User: The target is the sulfurtransferase complex subunit TusB from an Oceanospirillaceae bacterium: MLHILQTHLSQADLARLLELAQEDDAIVLMDDGVYNQNQLTKPHCSIYVMQSHNEMRGLAAKQFTKPLDMAGLVQLTTNHTNSVSW

The starting antibody Fv is: VH: QVQLVQSGAEVKETGESLNISCKVSGNSDDAIVVSWVRQMPGNGLEWMGRINIDDSIANYRPSFQGHVTISADKSTSTAYLQWRSLKASDTAMYYCARREPIDFGPGFYAFVLGIWGQGTMVTVSS VL: EIVMTQSPLTLPVTPGAPASISCRSSQSRVDVFGNSLLDWYLQKPGQSPQLLIYLASNRASGVPDRFSGSGSGTDFTLKISRVEAEDVGVYYCMQRGRYRDFGQGTRLEIK

Predicted structure:
Amino acid sequence: MLHILQTHLSQADLARLLELAQEDDAIVLMDDGVYNQNQLTKPHCSIYVMQSHNEMRGLAAKQFTKPLDMAGLVQLTTNHTNSVSW
Amino acid sequence: QVQLVQSGAEVKETGESLNISCKVSGNSDDAIVVSWVRQMPGNGLEWMGRINIDDSIANYRPSFQGHVTISADKSTSTAYLQWRSLKASDTAMYYCARREPIDFGPGFYAFVLGIWGQGTMVTVSS
Amino acid sequence: EIVMTQSPLTLPVTPGAPASISCRSSQSRVDVFGNSLLDWYLQKPGQSPQLLIYLASNRASGVPDRFSGSGSGTDFTLKISRVEAEDVGVYYCMQRGRYRDFGQGTRLEIK
Repeated sequence: MLHILQTHLSQADLARLLELAQEDDAIVLMDDGVYNQNQLTKPHCSIYVMQSHNEMRGLAAKQFTKPLDMAGLVQLTTNHTNSVSW
Repeated sequence: QVQLVQSGAEVKETGESLNISCKVSGNSDDAIVVSWVRQMPGNGLEWMGRINIDDSIANYRPSFQGHVTISADKSTSTAYLQWRSLKASDTAMYYCARREPIDFGPGFYAFVLGIWGQGTMVTVSS
Repeated sequence: EIVMTQSPLTLPVTPGAPASISCRSSQSRVDVFGNSLLDWYLQKPGQSPQLLIYLASNRASGVPDRFSGSGSGTDFTLKISRVEAEDVGVYYCMQRGRYRDFGQGTRLEIK
């Protein structure tokens, strides 16, 4: 499953998301959702961050995240993968 | 070199509490995720649950939830499997296994149970 | 939870002969890239389990090329092209998902 975060979640909601996410799920941080990086501690699933959205906000990517561009986002979202927006 | 070292064999009576451990050696930039796997005598493998040692978030197979507690100590890189009150049916070999990331392409990983502890035999007599 | 059914449960094999183990899942599970979330493990006598095949068809590091995995959806197969004495043990398929669901195991024996 693909989890798309476009807003900055509360610590409680982020913890709930991490309890629901399976190891083979992916989380995509975009827009203000990139601020969720600051509350993450080496999560168990893959974390992708829209690189331009980080750069626009003056944020450095965390070591446990993978940078994503628009081509990569299209690849993730055009598969038959189920997605959930938060 | 990553290794998992489990605590020694246990012989217990029904109703006693027990805490067995799995120490993860070696540093990693990836999350340290440890699973517990039960093998009852003469039977196959049963995944019980896992814990991410870095954030202490545990997940259980529903049949084990409420019957065991999975916990961790980040400062010692140790995962624990705990019983409040042992039953004879808890007699089994218990393995811990660490998640291993396998590079499966540019920036993508497969997460497998790649590294296993030696096992802890638990014997519960009535 | 996903029910994993292995066939056969016991597999006696003459040394040097091929072997084939079937695994069927009650649900299909794939990752975000469409890879089948099915792994194979071997437990040799007196040892801890070890990873053999991941994502249906990929050999783990150090696994001889006589081992191959195939399948997709709900039907998977592990093949050994020429069985050797060291291949004795119990083979488990495992479906990755919300949990880790093992099959019952297939005991490979030399006859």

How does it sit?

Reply: All structures and binding outcomes here are computed predictions, not measurements. Numbering is sequential along each chain; antibody residues carry VH or VL, and unlabelled residues are the target's.

VH R50, VH R99 and VL R100 form salt bridges with E23, and VL R96 with D24. VH N52 and VH R99 hydrogen-bond to the backbone of another loop, at K42 and H44. VH I57 and VL F33 rest against helices.

User: The first step is VH G107L/F108Y, in CDR-H3, where both original residues graze Y48 and K66. What happens?

Reply: Predicted affinity is about unchanged, so the start remains the running best. VH L107 lies against Y48 and makes a backbone hydrogen bond to it, without evident benefit. VH Y108 stays peripheral.

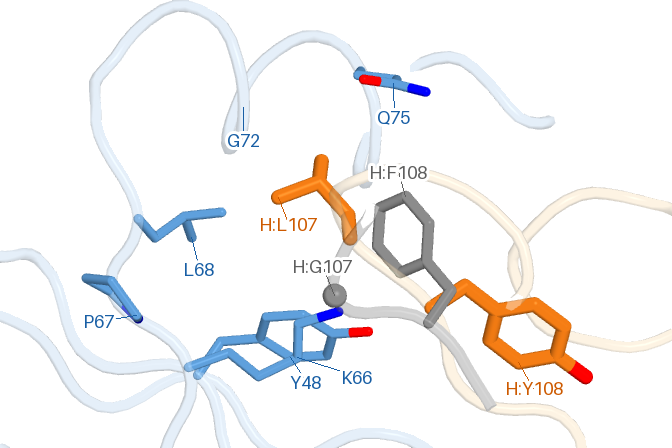
VH G107L/F108Y is shown near Y48, K66 and L68, with old side chains gray, new ones orange and target residues blue. The close-ups each come from a single predicted structure, whose polar contacts are dashed; the discussion ignores those that don't recur across predictions.

User: What about VH I57F/VL L37V? The isoleucine touches L18 and E19, the leucine D24.

Reply: It is predicted to bind far worse and is dropped. No reliable pose emerges. The ring may crowd the helix, or valine may fall short of D24.

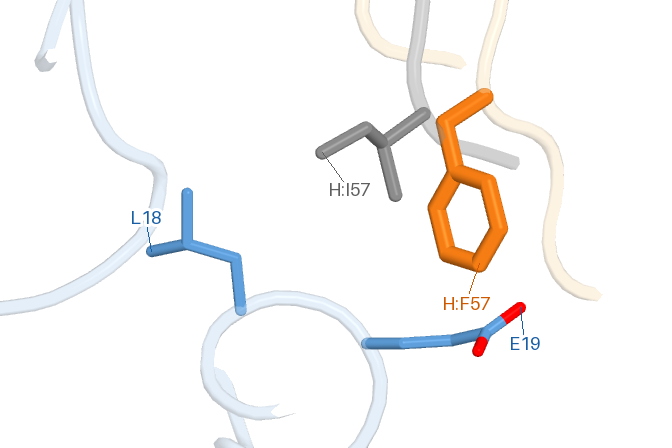
VH I57F is shown beside L18 and E19.

User: And VH D103R/G107L? The aspartate has no steady contact, and the glycine skims Y48 and K66.

Reply: Predicted affinity rises, making this the running best. VH L107 bonds to Y48 through its backbone and covers Y48, L68 and G72, while VH I57 loses its helix contacts. VH R103 finds no steady partner. Burying leucine plausibly helps, but its earlier pairing brought no gain, so the charge change may matter too.

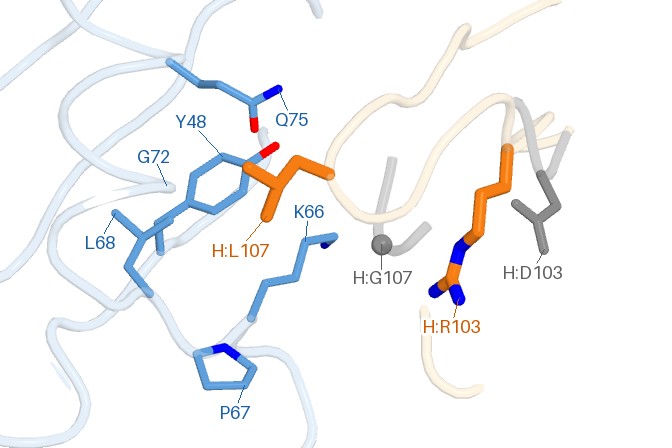
VH D103R/G107L is shown with Y48, L68 and G72.

User: Next is VH S28N/VL G97L. The serine's backbone bonds to K42, and the glycine brushes Q22.

Reply: The modelled interaction gets weaker, so neither is kept. VH N28 loses that bond, VL L97 only grazes D24, and neighbouring VL R98 loses its backbone bond to Q22. Replacing glycine with something bulky may shift CDR-L3, though either substitution could be responsible.

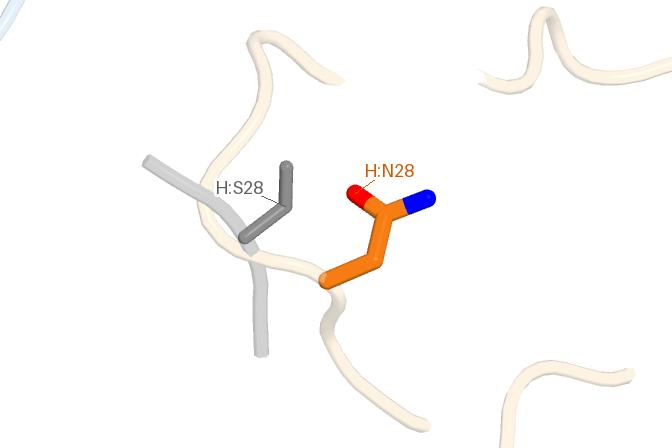
VH S28N is shown with no target residue close enough to draw.

User: How does VH A58T/Y109H fare? The alanine has no steady partner, and the tyrosine leans on K66.

Reply: It is predicted to bind better and becomes the running best. VH H109 keeps the packing and adds a hydrogen bond to K66, plausibly because neutral histidine can accept one from lysine. VH T58 makes no steady contact but could contribute indirectly.

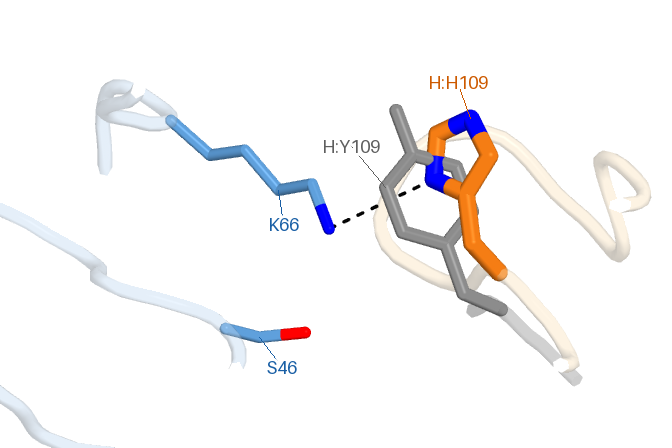
VH Y109H is shown near S46 and K66.

User: What of VH A31W/R50H? The alanine meets K42, and the arginine forms a salt bridge with E23.

Reply: Predicted affinity falls sharply, and the pair is discarded. Without a dependable pose, the causes are inferred: tryptophan may not fit, and shorter, mostly neutral histidine would poorly replace arginine against E23.

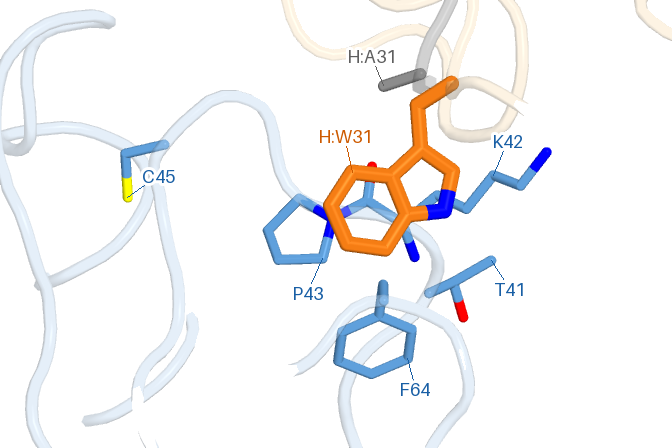
VH A31W is overlaid on the earlier pose near T41, K42 and P43.

User: And VH F111R/VL G97S? The phenylalanine lightly touches E23, H44 and S46, the glycine Q22.

Reply: The step is predicted to be harmless but no improvement, so the running best stands. VH R111 hydrogen-bonds to S46, and VL S97 still skims Q22. The new bond may merely replace one with water.

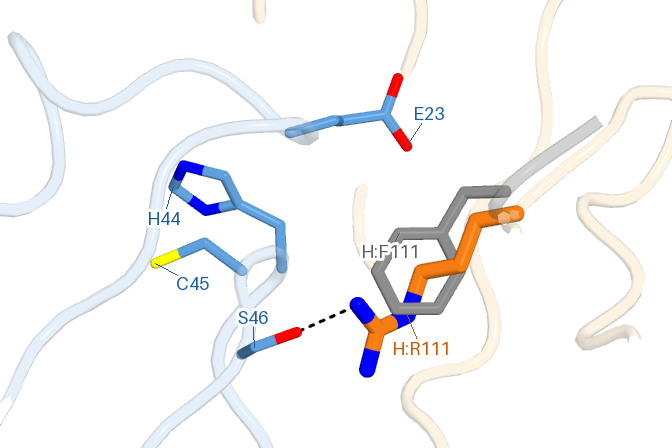
VH F111R is shown with E23, H44 and S46.

User: Next comes VH D54L/VL L37I, at residues resting on K42 and D24 respectively.

Reply: This is predicted to be very harmful and is not kept. VH L54 still meets K42, but VL I37 hardly reaches D24, and VL V32 and VL F33 lose their packing on A26 and L76. Removing negative charge beside lysine may be costly, as may a shift in CDR-L1.

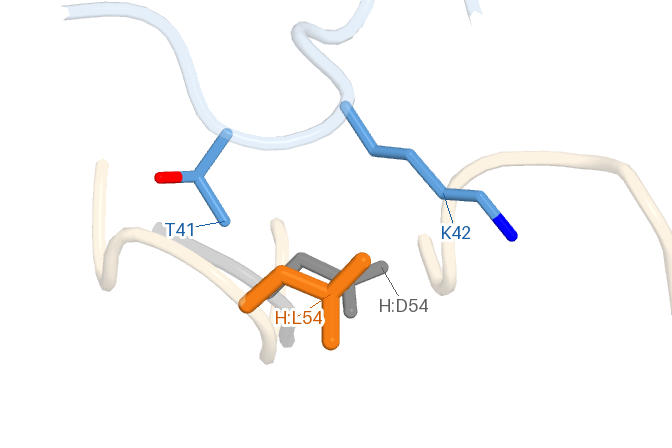
VH D54L is shown beside T41 and K42.

User: What about VH N52M/F108Y? The asparagine bonds to the K42 backbone, and the phenylalanine grazes Y48.

Reply: The modelled interaction gets much weaker, and both are dropped. The pose is uncertain. Methionine is the likelier cause, since it cannot donate asparagine's hydrogen bond and VH F108Y was tolerated in another pairing.

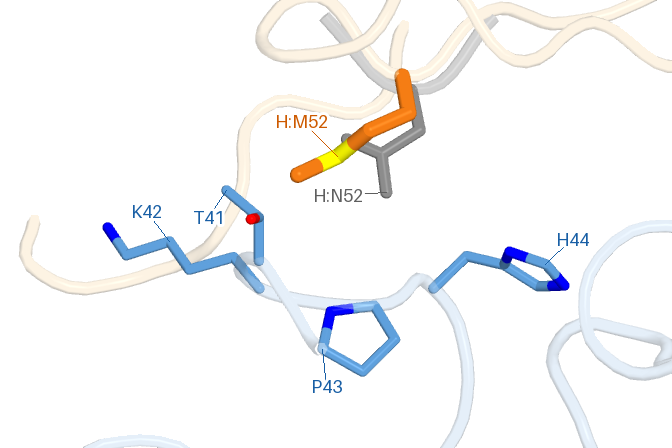
VH N52M is overlaid on the earlier pose near K42 and H44.

User: And VH D30N/F111H? The aspartate brushes K42; the phenylalanine skims E23, H44 and S46.

Reply: It is predicted to bind far worse and is set aside. No convincing pose results, and those faint contacts do not explain so large a loss.

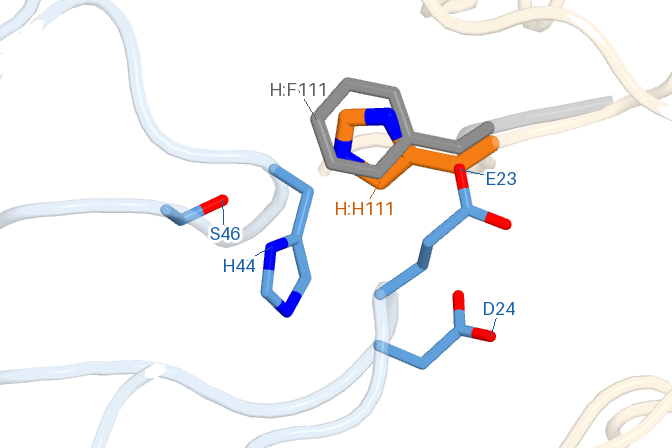
VH F111H is overlaid on the earlier pose near E23, H44 and S46.

User: How about VH R50P/VL F33H? The arginine pairs with E23, and the phenylalanine lies against L76.

Reply: Predicted affinity falls steeply, leaving the running best in place. The variant cannot be placed reliably. Proline removes the charge and may distort the backbone, while polar histidine probably suits L76 less well.

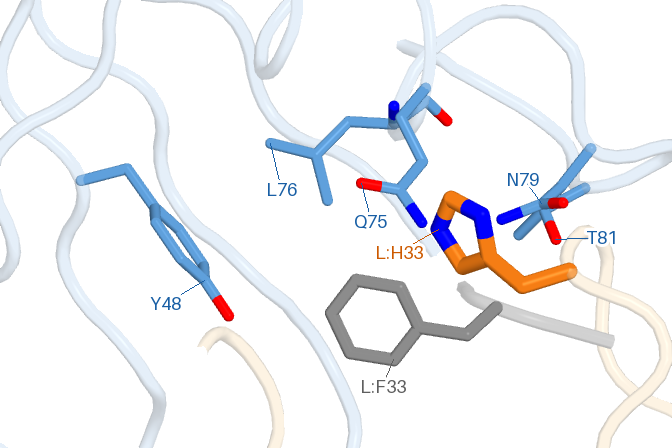
VL F33H is overlaid on the earlier pose near L76, N79 and T81.

User: Next is VH V33I/I57L. The valine just reaches E23 and H44, and the isoleucine contacts L18.

Reply: The pair is predicted to be helpful and becomes the running best. VH I33 settles against H44, and VH L57 spans L18 and E19. VL R29 gains a hydrogen bond to Q22, and VL R98 one to the E19 backbone. Modest aliphatic reshaping seems to improve the fit, though neither substitution is tested alone.

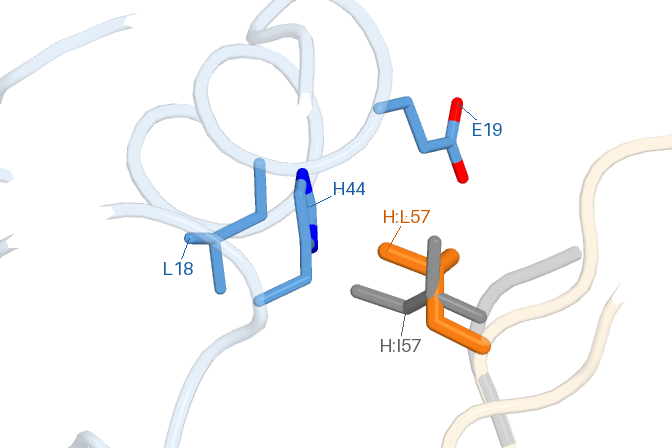
VH I57L is shown with L18, E19 and H44.

User: What about VH I102L/VL A60F, where neither residue steadily touches the target?

Reply: Predicted affinity holds about level, and neither is carried forward. Both new side chains also lack steady contacts, which probably explains the indifference despite some shifts elsewhere.

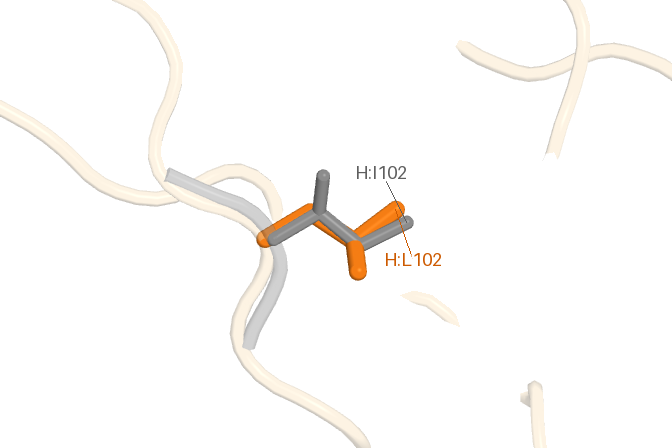
VH I102L is shown with no target residue within drawing range.

User: And VH L107F/H109E? The leucine has its backbone bond to Y48 and touches L68; the histidine by now only grazes K66.

Reply: The modelled interaction is about as strong, so the running best stays. VH F107 keeps the bond and covers Y48, L68 and G72, while VH E109 forms a salt bridge with K66. VL R98 loses its bond to E19, possibly offsetting those additions.

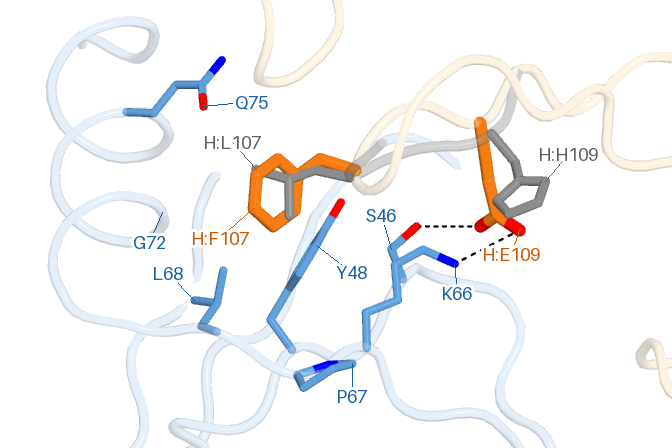
VH L107F/H109E is shown with Y48, K66, L68 and G72.

User: What of VH R50N/VL R96H? These arginines form salt bridges with E23 and D24 respectively.

Reply: It is predicted to bind much worse and is rejected. No trustworthy pose remains. Both replacements are shorter and largely uncharged, so they probably leave the acidic loop poorly matched.

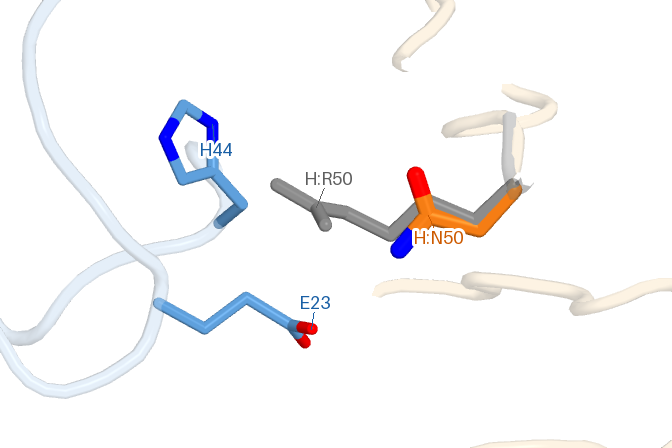
VH R50N is overlaid on the earlier pose near E23 and H44.

User: And VH D54Y/L57A? The aspartate sits against K42, the leucine against L18 and E19.

Reply: Predicted affinity falls a long way, so neither is kept. VH Y54 touches and hydrogen-bonds to K42, but VH A57 loses the helix, and VL R98 loses contacts with E19, L20 and Q22. Alanine is probably too short, and the lost negative charge may again matter.

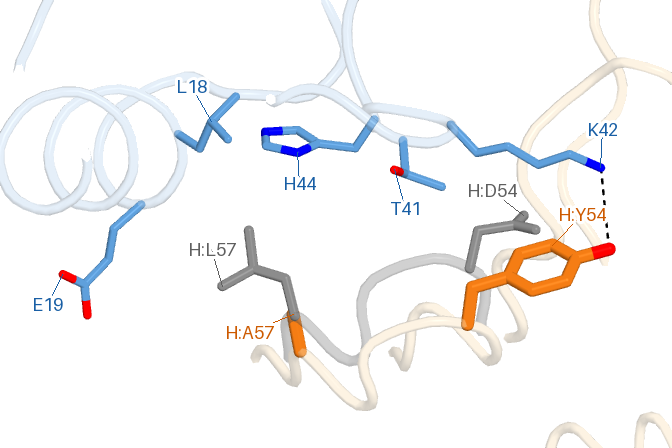
VH D54Y/L57A is shown with L18, E19 and K42.

User: Which design is best overall?

Reply: The one carrying VH V33I/I57L/A58T/D103R/G107L/Y109H, with VL unchanged, which is predicted to bind far better than the start: VH: QVQLVQSGAEVKETGESLNISCKVSGNSDDAIIVSWVRQMPGNGLEWMGRINIDDSLTNYRPSFQGHVTISADKSTSTAYLQWRSLKASDTAMYYCARREPIRFGPLFHAFVLGIWGQGTMVTVSS VL: EIVMTQSPLTLPVTPGAPASISCRSSQSRVDVFGNSLLDWYLQKPGQSPQLLIYLASNRASGVPDRFSGSGSGTDFTLKISRVEAEDVGVYYCMQRGRYRDFGQGTRLEIK

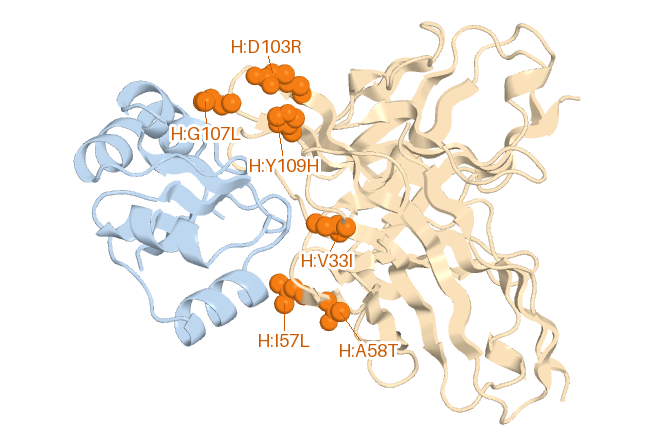
The final complex is shown with the target pale blue, the binder pale orange and side chains differing from the start as orange spheres.

User: What does this target want from a binder?

Reply: The predictions favor arginines around the acidic loop: VH R50, VH R99 and VL R100 for E23, and VL R96 for D24. At K42, they favor the hydrogen-bond donor VH N52 and the acidic VH D54.

Around that core, they favor fitted hydrophobic side chains: VH I33 on H44, VH L57 on L18 and E19, VL L37 beside D24, VL F33 on L76, and leucine or phenylalanine at VH 107 near L68. Histidine or glutamate at VH 109 appears acceptable opposite K66.

Substitutions came in pairs, so individual blame is tentative. Still, the predictions argue against replacing VH R50, VH N52, VH D54 or VL L37, putting a bulky ring at VH 31, or making VH 57 much larger or smaller.